The target is a DUF6265 domain-containing protein from Brevundimonas.

Target sequence: MSLLPALAAALLTTTTPAQDPVTGLGWMSGYWLDCSDGREASETWTDPRQGLMAGHAVTVSSQGRVGFELAFIATLPDGGAAYVVKPSGQDEVRFTLTEQGEDFVVFSNPDNDFPTHIRYERDGDGLKARIEGEIAGTLRSVEWRFDAAPLNARCAQS

Starting minibinder: RVYMDEYFQLDVIRSLYIKELKRTGKTGNLEEKLARLREVVYEQIDKHKGKDVKEFTKIILDLLK

A model of the two together, with the target as the first chain:
Amino acid sequence: MSLLPALAAALLTTTTPAQDPVTGLGWMSGYWLDCSDGREASETWTDPRQGLMAGHAVTVSSQGRVGFELAFIATLPDGGAAYVVKPSGQDEVRFTLTEQGEDFVVFSNPDNDFPTHIRYERDGDGLKARIEGEIAGTLRSVEWRFDAAPLNARCAQS
Amino acid sequence: RVYMDEYFQLDVIRSLYIKELKRTGKTGNLEEKLARLREVVYEQIDKHKGKDVKEFTKIILDLLK
Repeated sequence: MSLLPALAAALLTTTTPAQDPVTGLGWMSGYWLDCSDGREASETWTDPRQGLMAGHAVTVSSQGRVGFELAFIATLPDGGAAYVVKPSGQDEVRFTLTEQGEDFVVFSNPDNDFPTHIRYERDGDGLKARIEGEIAGTLRSVEWRFDAAPLNARCAQS
Repeated sequence: RVYMDEYFQLDVIRSLYIKELKRTGKTGNLEEKLARLREVVYEQIDKHKGKDVKEFTKIILDLLK
């Protein structure tokens, strides 16, 4: 056994159990509401628990069409994380954590049609979500800017 | 979240349709063609729930040929 295998094993045992990436995502927890342009998007996340956050989203379009998503973020055995989402009318899709900072996280799946990247970012007291990918050779993105809101709050229809 | 409403999908498809019309020299009656596009997208979107955005775009553009 060379020094390199022993050092690698020691480093893995000293760092992995205490610092999973999902613990660092507590800023995503809560009920989030975006009322832009006659649309209503809500998103809910639990706090991190044992390497897991569960969430759901409901979107009501400006034309009154509704969609929903069920999701979870979970740690992986290798010390990474996955974002798993089940949108209404579609099969479950898995994205893998590819980047994380103190105020943001990116989950990626280069084999998915759209999006290939999901980004969440803390924005003051708010939450920004962004999806992006290529459609017909052009990079496209969609962004939501959420405010924290009381659970089940709706957009005011004035 | 990964959900895109019909507004985003229409915006994507409209830009691609305009590109195709310009590429083929078929830009006459553009406003009428874009109104037709919006009608077709809204008629078809619920019928193709579960299709990814690239597949739905292809379906719409084929219907407009």

All structures and outcomes here are computed rather than measured, with each effect judged by comparing predicted interfaces.

## Round 1: Lys54

The binder gets glutamate in place of Lys54, which forms a salt bridge with target Asp113 and touches Ile135. The substitution is predicted to be neutral. Glu54 puts a like charge near Asp113 but hydrogen-bonds to the backbone of target Ala136, which may compensate. The starting design remains the running best.

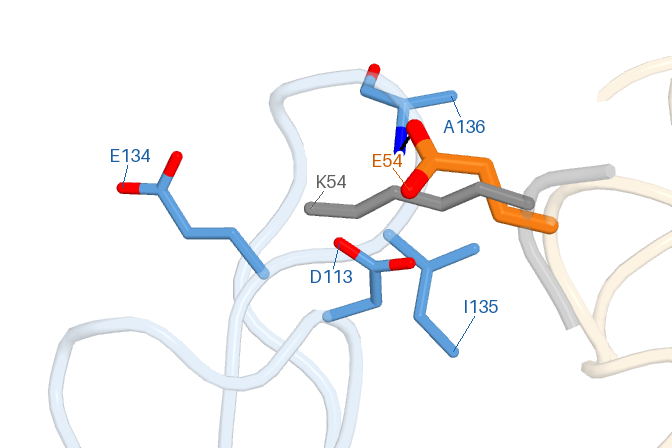
Glutamate (orange) in place of Lys54 (gray), with target Asp113, Glu134, Ile135 and Ala136 in blue. These views use one predicted model apiece and draw its polar contacts as dashes; the text counts only contacts that most of the models share.

## Round 2: Asp46

Asparagine goes in place of Asp46, a helix 2 residue salt-bridged to target Arg65. The modelled interface deteriorates. Asn46 still hydrogen-bonds to that arginine, but losing the charge pair probably costs more than new hydrogen bonds elsewhere repay.

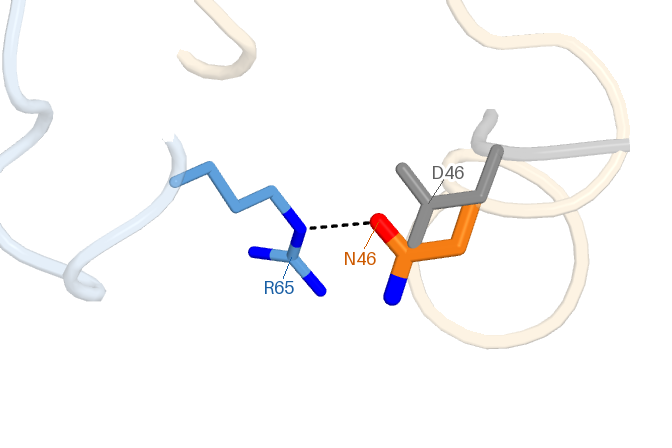
Asparagine in place of Asp46, beside target Arg65.

## Round 3: Arg1

Next is threonine in place of Arg1, which pairs with target Glu43 and lies against Ala129, Trp144 and Phe146. Predicted affinity is about the same. Thr1 loses the salt bridge but hydrogen-bonds to target Glu69 and keeps the backbone bonds to Tyr83 and Tyr120, which may matter more than the side chain.

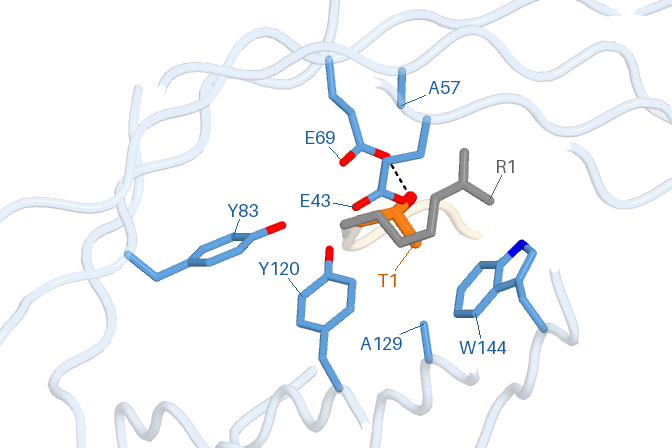
Threonine in place of Arg1, with target Glu43, Glu69, Tyr83 and Tyr120.

## Round 4: Phe8

Helix 1 receives glutamine in place of Phe8, whose ring rests against target Phe114 and Val142. This variant is expected to be a much stronger binder and becomes the running best. Gln8 keeps Val142, leaves Phe114 and reaches target Arg39 and Trp144, while binder Met4 shifts from Phe114 to Val142. A slimmer, polar side chain may suit this partly charged surface and let its neighbours settle differently.

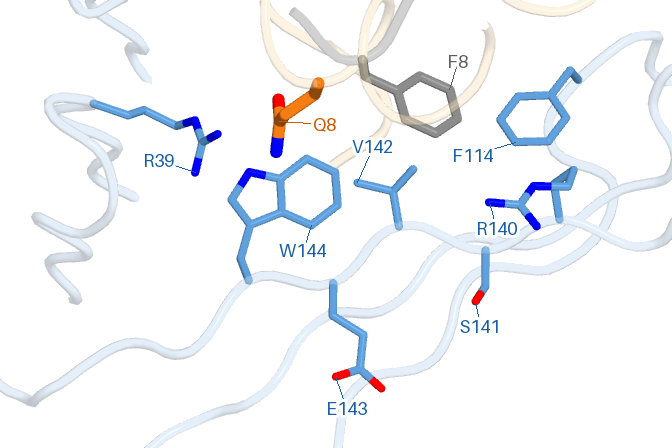
Glutamine in place of Phe8, with target Arg39, Phe114, Val142 and Trp144.

## Round 5: Val53

With Gln8 carried forward, lysine is tried in place of Val53, a helix 3 contact for target Phe114. The result is far inferior by the score. Lys53 still touches Phe114, but binder Lys54 loses target Glu134 and Ile135. A long, charged side chain at this hydrophobic spot probably disturbs how the helix sits.

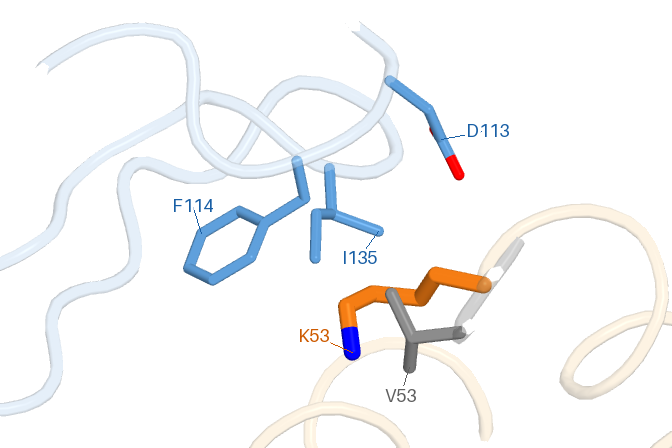
Lysine in place of Val53, with the old binder laid onto the new pose near target Asp113, Phe114 and Ile135.

## Round 6: Leu16

This round puts valine in place of Leu16, which contacts target Ile135, Thr138 and Arg140. The modelled interface improves, so Val16 joins the running best. In this model it retains only Arg140, and binder Lys19 now sits near that like charge. These contacts do not explain the gain.

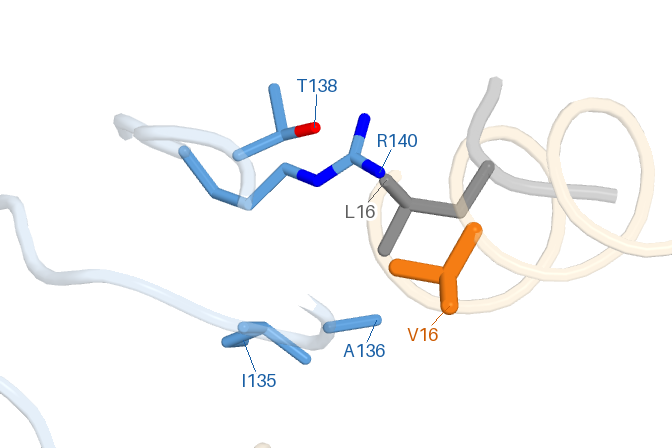
Valine in place of Leu16, with target Ile135, Thr138 and Arg140.

## Round 7: Lys19

Aspartate goes in place of Lys19, which hydrogen-bonds to target Thr138 and lies close to Arg140. The substitution is expected to enhance affinity and is carried forward with Gln8 and Val16. Asp19 forms a salt bridge with Arg140, so the likely benefit is a repulsion turned into an attraction, outweighing the lost hydrogen bond.

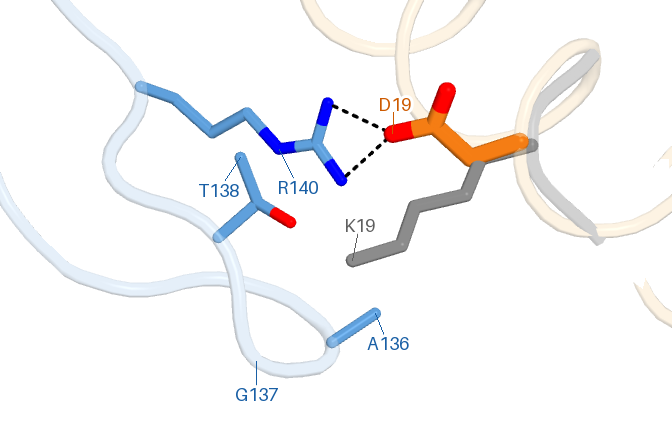
Aspartate in place of Lys19, near target Thr138 and Arg140.

## Round 8: Tyr42

Helix 2 takes phenylalanine in place of Tyr42, which has no persistent contact with the target. The modelled interface is essentially unchanged. Phe42 makes no lasting contact either, so the missing hydroxyl presumably has little role in binding. The running best keeps tyrosine.

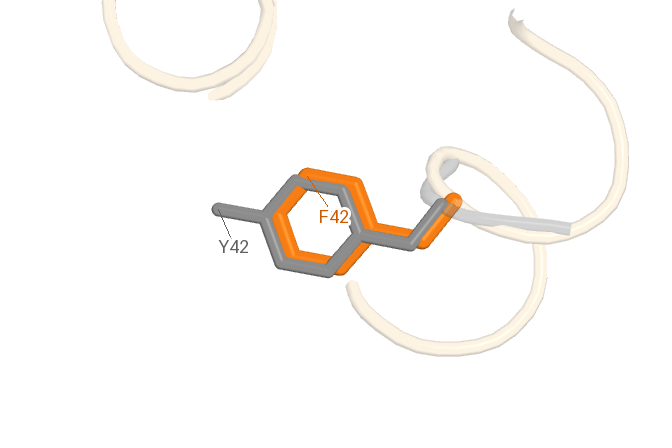
Phenylalanine in place of Tyr42, with no target residue close enough to draw.

## Round 9: Asp5

Serine is tried in place of Asp5, a loop residue that touches target Ser61 and forms a salt bridge with Arg39. By the score, the variant is about level with the running best. Ser5 only grazes the target, and binder Gln8 also loses Arg39, suggesting that this particular salt bridge contributes little.

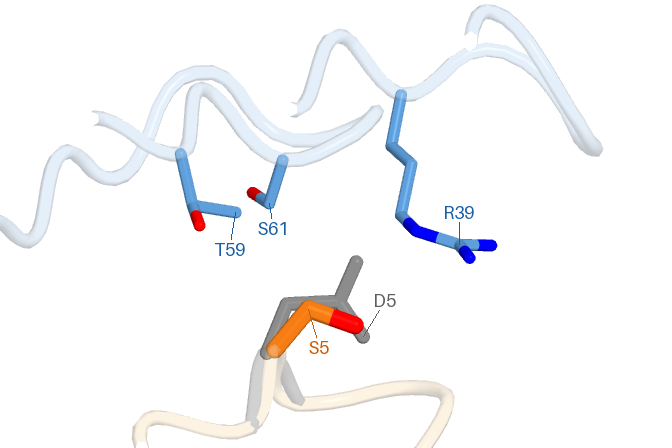
Serine in place of Asp5, with target Arg39, Thr59 and Ser61.

## Round 10: Asp46

Here glutamate goes in place of Asp46, the partner of target Arg65. The predicted effect is neutral, and aspartate stays. Glu46 preserves the salt bridge. Taken with the asparagine result, this suggests that negative charge matters more here than side-chain length.

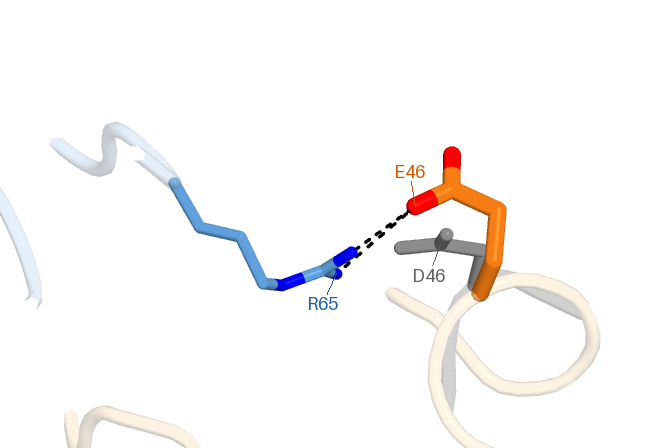
Glutamate in place of Asp46, beside target Arg65.

## Round 11: Arg1

The binder gets methionine in place of Arg1, whose contacts include target Glu43, Trp144 and Phe146. Little change in affinity is expected. Met1 touches those same residues and keeps the backbone bonds to target Tyr83 and Tyr120. Its flexible, nonpolar chain apparently fills the site well enough without a salt bridge.

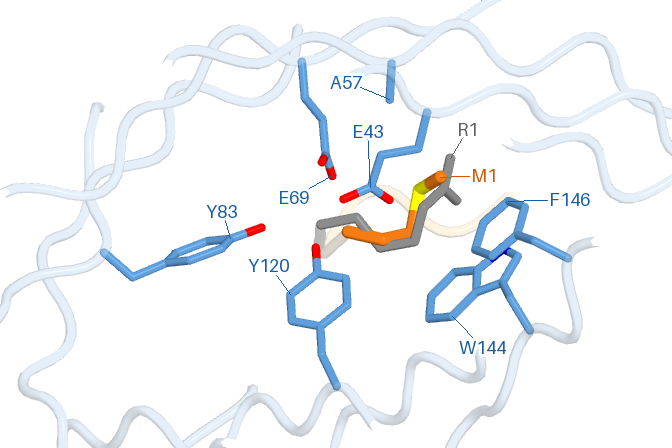
Methionine in place of Arg1, with target Glu43, Ala57, Trp144 and Phe146.

## Round 12: Lys54

Arginine goes in place of Lys54, which in the running best touches target Asp113 and Ile135 and hydrogen-bonds to the Glu134 backbone. The substitution is predicted to be deleterious. Arg54 gains a backbone bond to Asp113 but loses Glu134, and binder Asp52 leaves target Phe114. Since glutamate is tolerated in the starting design, the bulky guanidinium group is a likelier cause than charge.

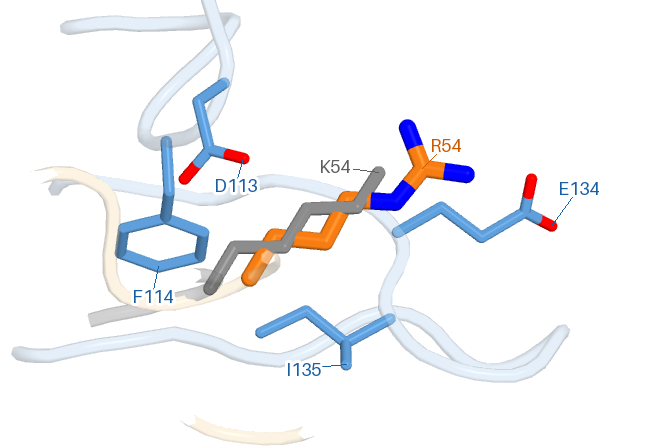
Arginine in place of Lys54, with target Asp113, Phe114, Glu134 and Ile135.

## Round 13: Val12

Helix 1 receives tryptophan in place of Val12, which sits against target Arg140. A much weaker binder is expected. Trp12 contacts target Phe114 and Ile135 instead, while binder Asp52 loses its packing against Asp113 and Phe114. The large ring probably crowds the neighbouring binder loop away from the target.

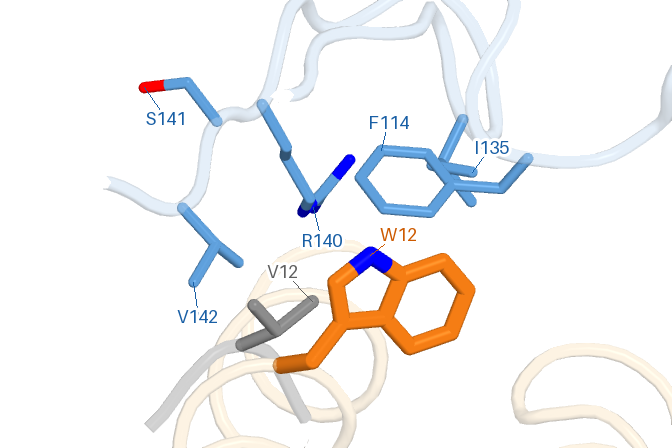
Tryptophan in place of Val12, with target Phe114, Ile135 and Arg140.

## Round 14: Val12

Tyrosine is tried in place of Val12, again changing the contact with target Arg140. The modelled interface deteriorates sharply. Tyr12 also reaches target Phe114 and Ile135, and the binder loses the Ser15 hydrogen bond to Arg140, along with packing by its Asp5 and Asp52. Both aromatic results suggest a space sized for a small side chain.

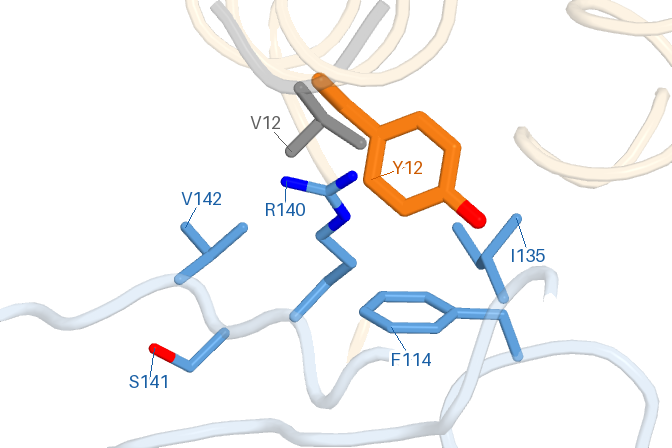
Tyrosine in place of Val12, with target Phe114, Ile135 and Arg140.

## Round 15: Tyr7

This round puts tryptophan in place of Tyr7, which only brushes target Arg39. The variant is neither superior nor inferior by the score. Trp7 adds a hydrogen bond to target Ser62, but at what seems to be the interface rim, that may offer little over bonding to water.

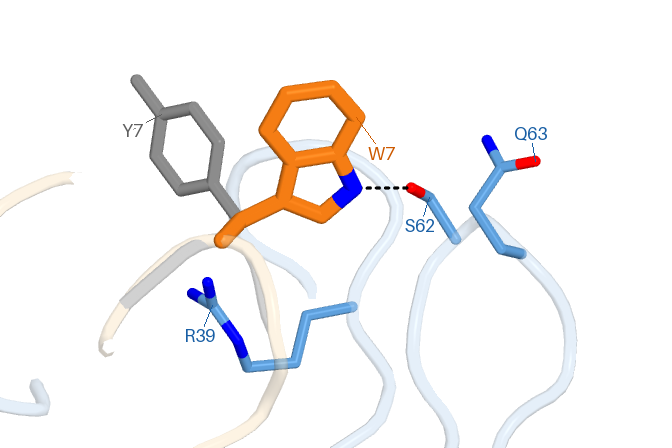
Tryptophan in place of Tyr7, near target Arg39, Ser62 and Gln63.

## Round 16: Tyr3

Proline goes in place of Tyr3, which lies along target Thr59, Gly67 and Glu69 and bonds to Glu69 through its backbone. The substitution is expected to reduce affinity greatly. Pro3 touches target Glu69 and Pro87, but the hydrogen bond disappears, and binder Arg1 loses some packing. Proline lacks an amide hydrogen and restricts the backbone, which probably unsettles the N-terminal segment. Losing the aromatic ring may add to the cost.

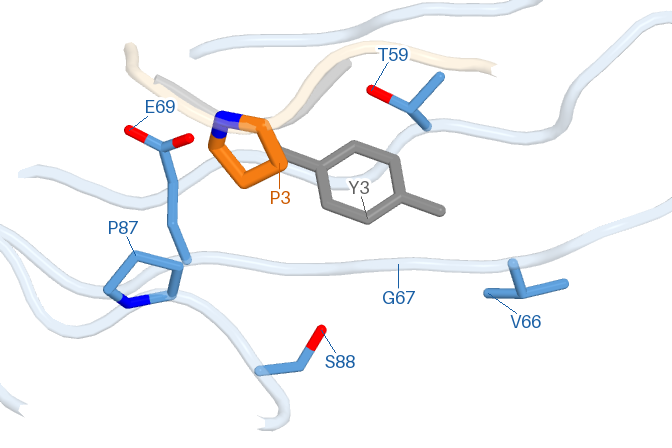
Proline in place of Tyr3, with target Thr59, Gly67, Glu69 and Pro87.

## Round 17: Met4

Next is valine in place of Met4, which contacts target Ile131 and Val142. The change is predicted to be neutral. Val4 keeps only Val142, so a smaller hydrophobic residue seems sufficient, perhaps helped by new contacts from binder Tyr7 and Thr57.

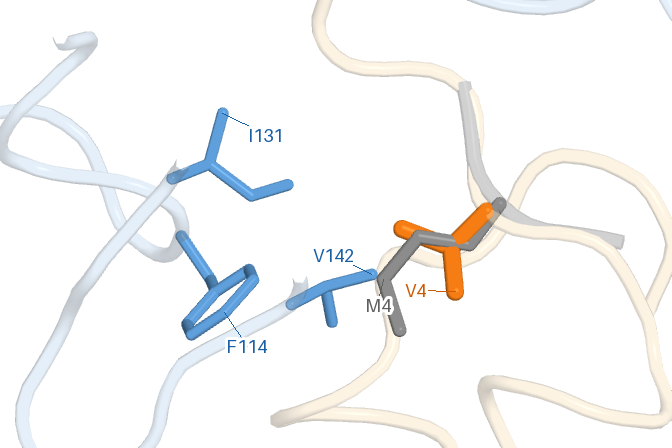
Valine in place of Met4, with target Phe114, Ile131 and Val142.

## Round 18: Glu6

Aspartate is tried in place of Glu6, which hydrogen-bonds to target Ser61 and pairs with Arg65. The modelled interface holds steady. Asp6 preserves both interactions and also touches target Gln63, so either acid appears able to reach.

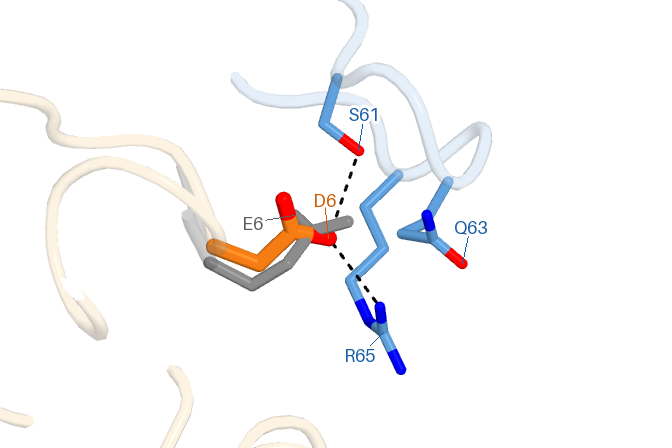
Aspartate in place of Glu6, with target Ser61, Gln63 and Arg65.

## Round 19: Arg1

The binder gets phenylalanine in place of Arg1, which pairs with target Glu43 beside Trp144 and Phe146. Expected affinity is similar, and arginine stays. The ring finds a largely different set of target neighbours, including Trp45, His56, Ala57 and Val85. The backbone bonds to target Tyr83 and Tyr120 persist, as in every variant here, which may explain the tolerance.

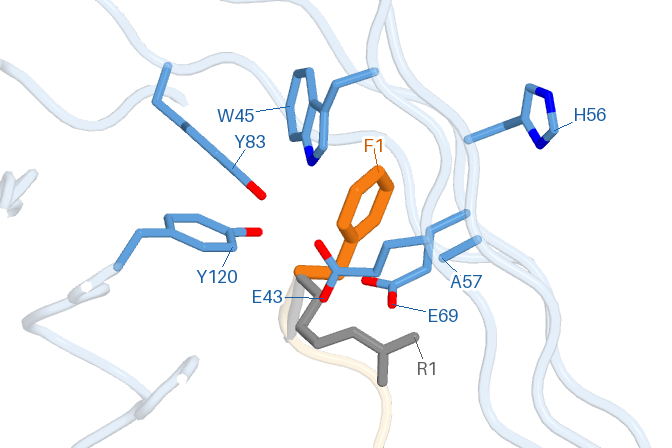
Phenylalanine in place of Arg1, with target Trp45, His56, Ala57, Tyr83 and Tyr120.

## The resulting design

The best design overall has glutamine in place of Phe8, valine in place of Leu16 and aspartate in place of Lys19. Its interface is modelled with confidence, and it is expected to be a much stronger binder than the start.

Final sequence: RVYMDEYQQLDVIRSVYIDELKRTGKTGNLEEKLARLREVVYEQIDKHKGKDVKEFTKIILDLLK

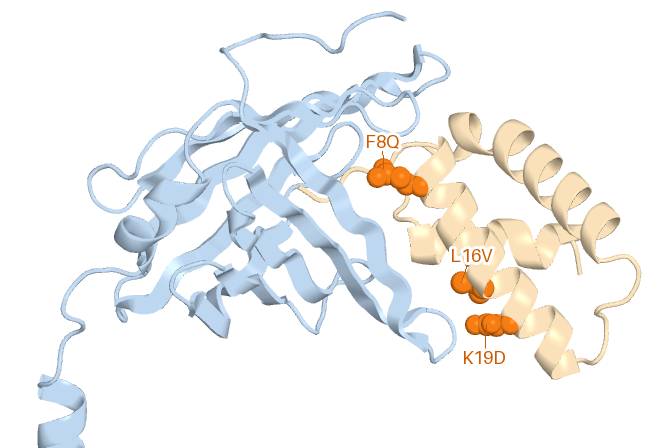
The whole final complex, with the target pale blue, the binder pale orange and side chains that differ from the start as orange spheres.

## What this target wants

The predictions favor an N-terminal segment held by its backbone, with binder position 1 bonding to target Tyr83 and Tyr120, and positions 2 and 3 to Glu69. Position 1 accepts very different side chains, and positions 4 and 5 tolerate smaller ones.

Along helix 1, they favor glutamine over phenylalanine at position 8 and compact valines at 12 and 16. Acids suit the positions facing target arginines: 19 opposite Arg140, and 6 and 46 opposite Arg65, where either aspartate or glutamate serves. In helix 3, they favor keeping the small, hydrophobic Val53 against target Phe114.

The models argue against proline at binder position 3, large aromatics at 12, a positive charge at 19, losing the charge at 46, lysine at 53 and arginine at 54.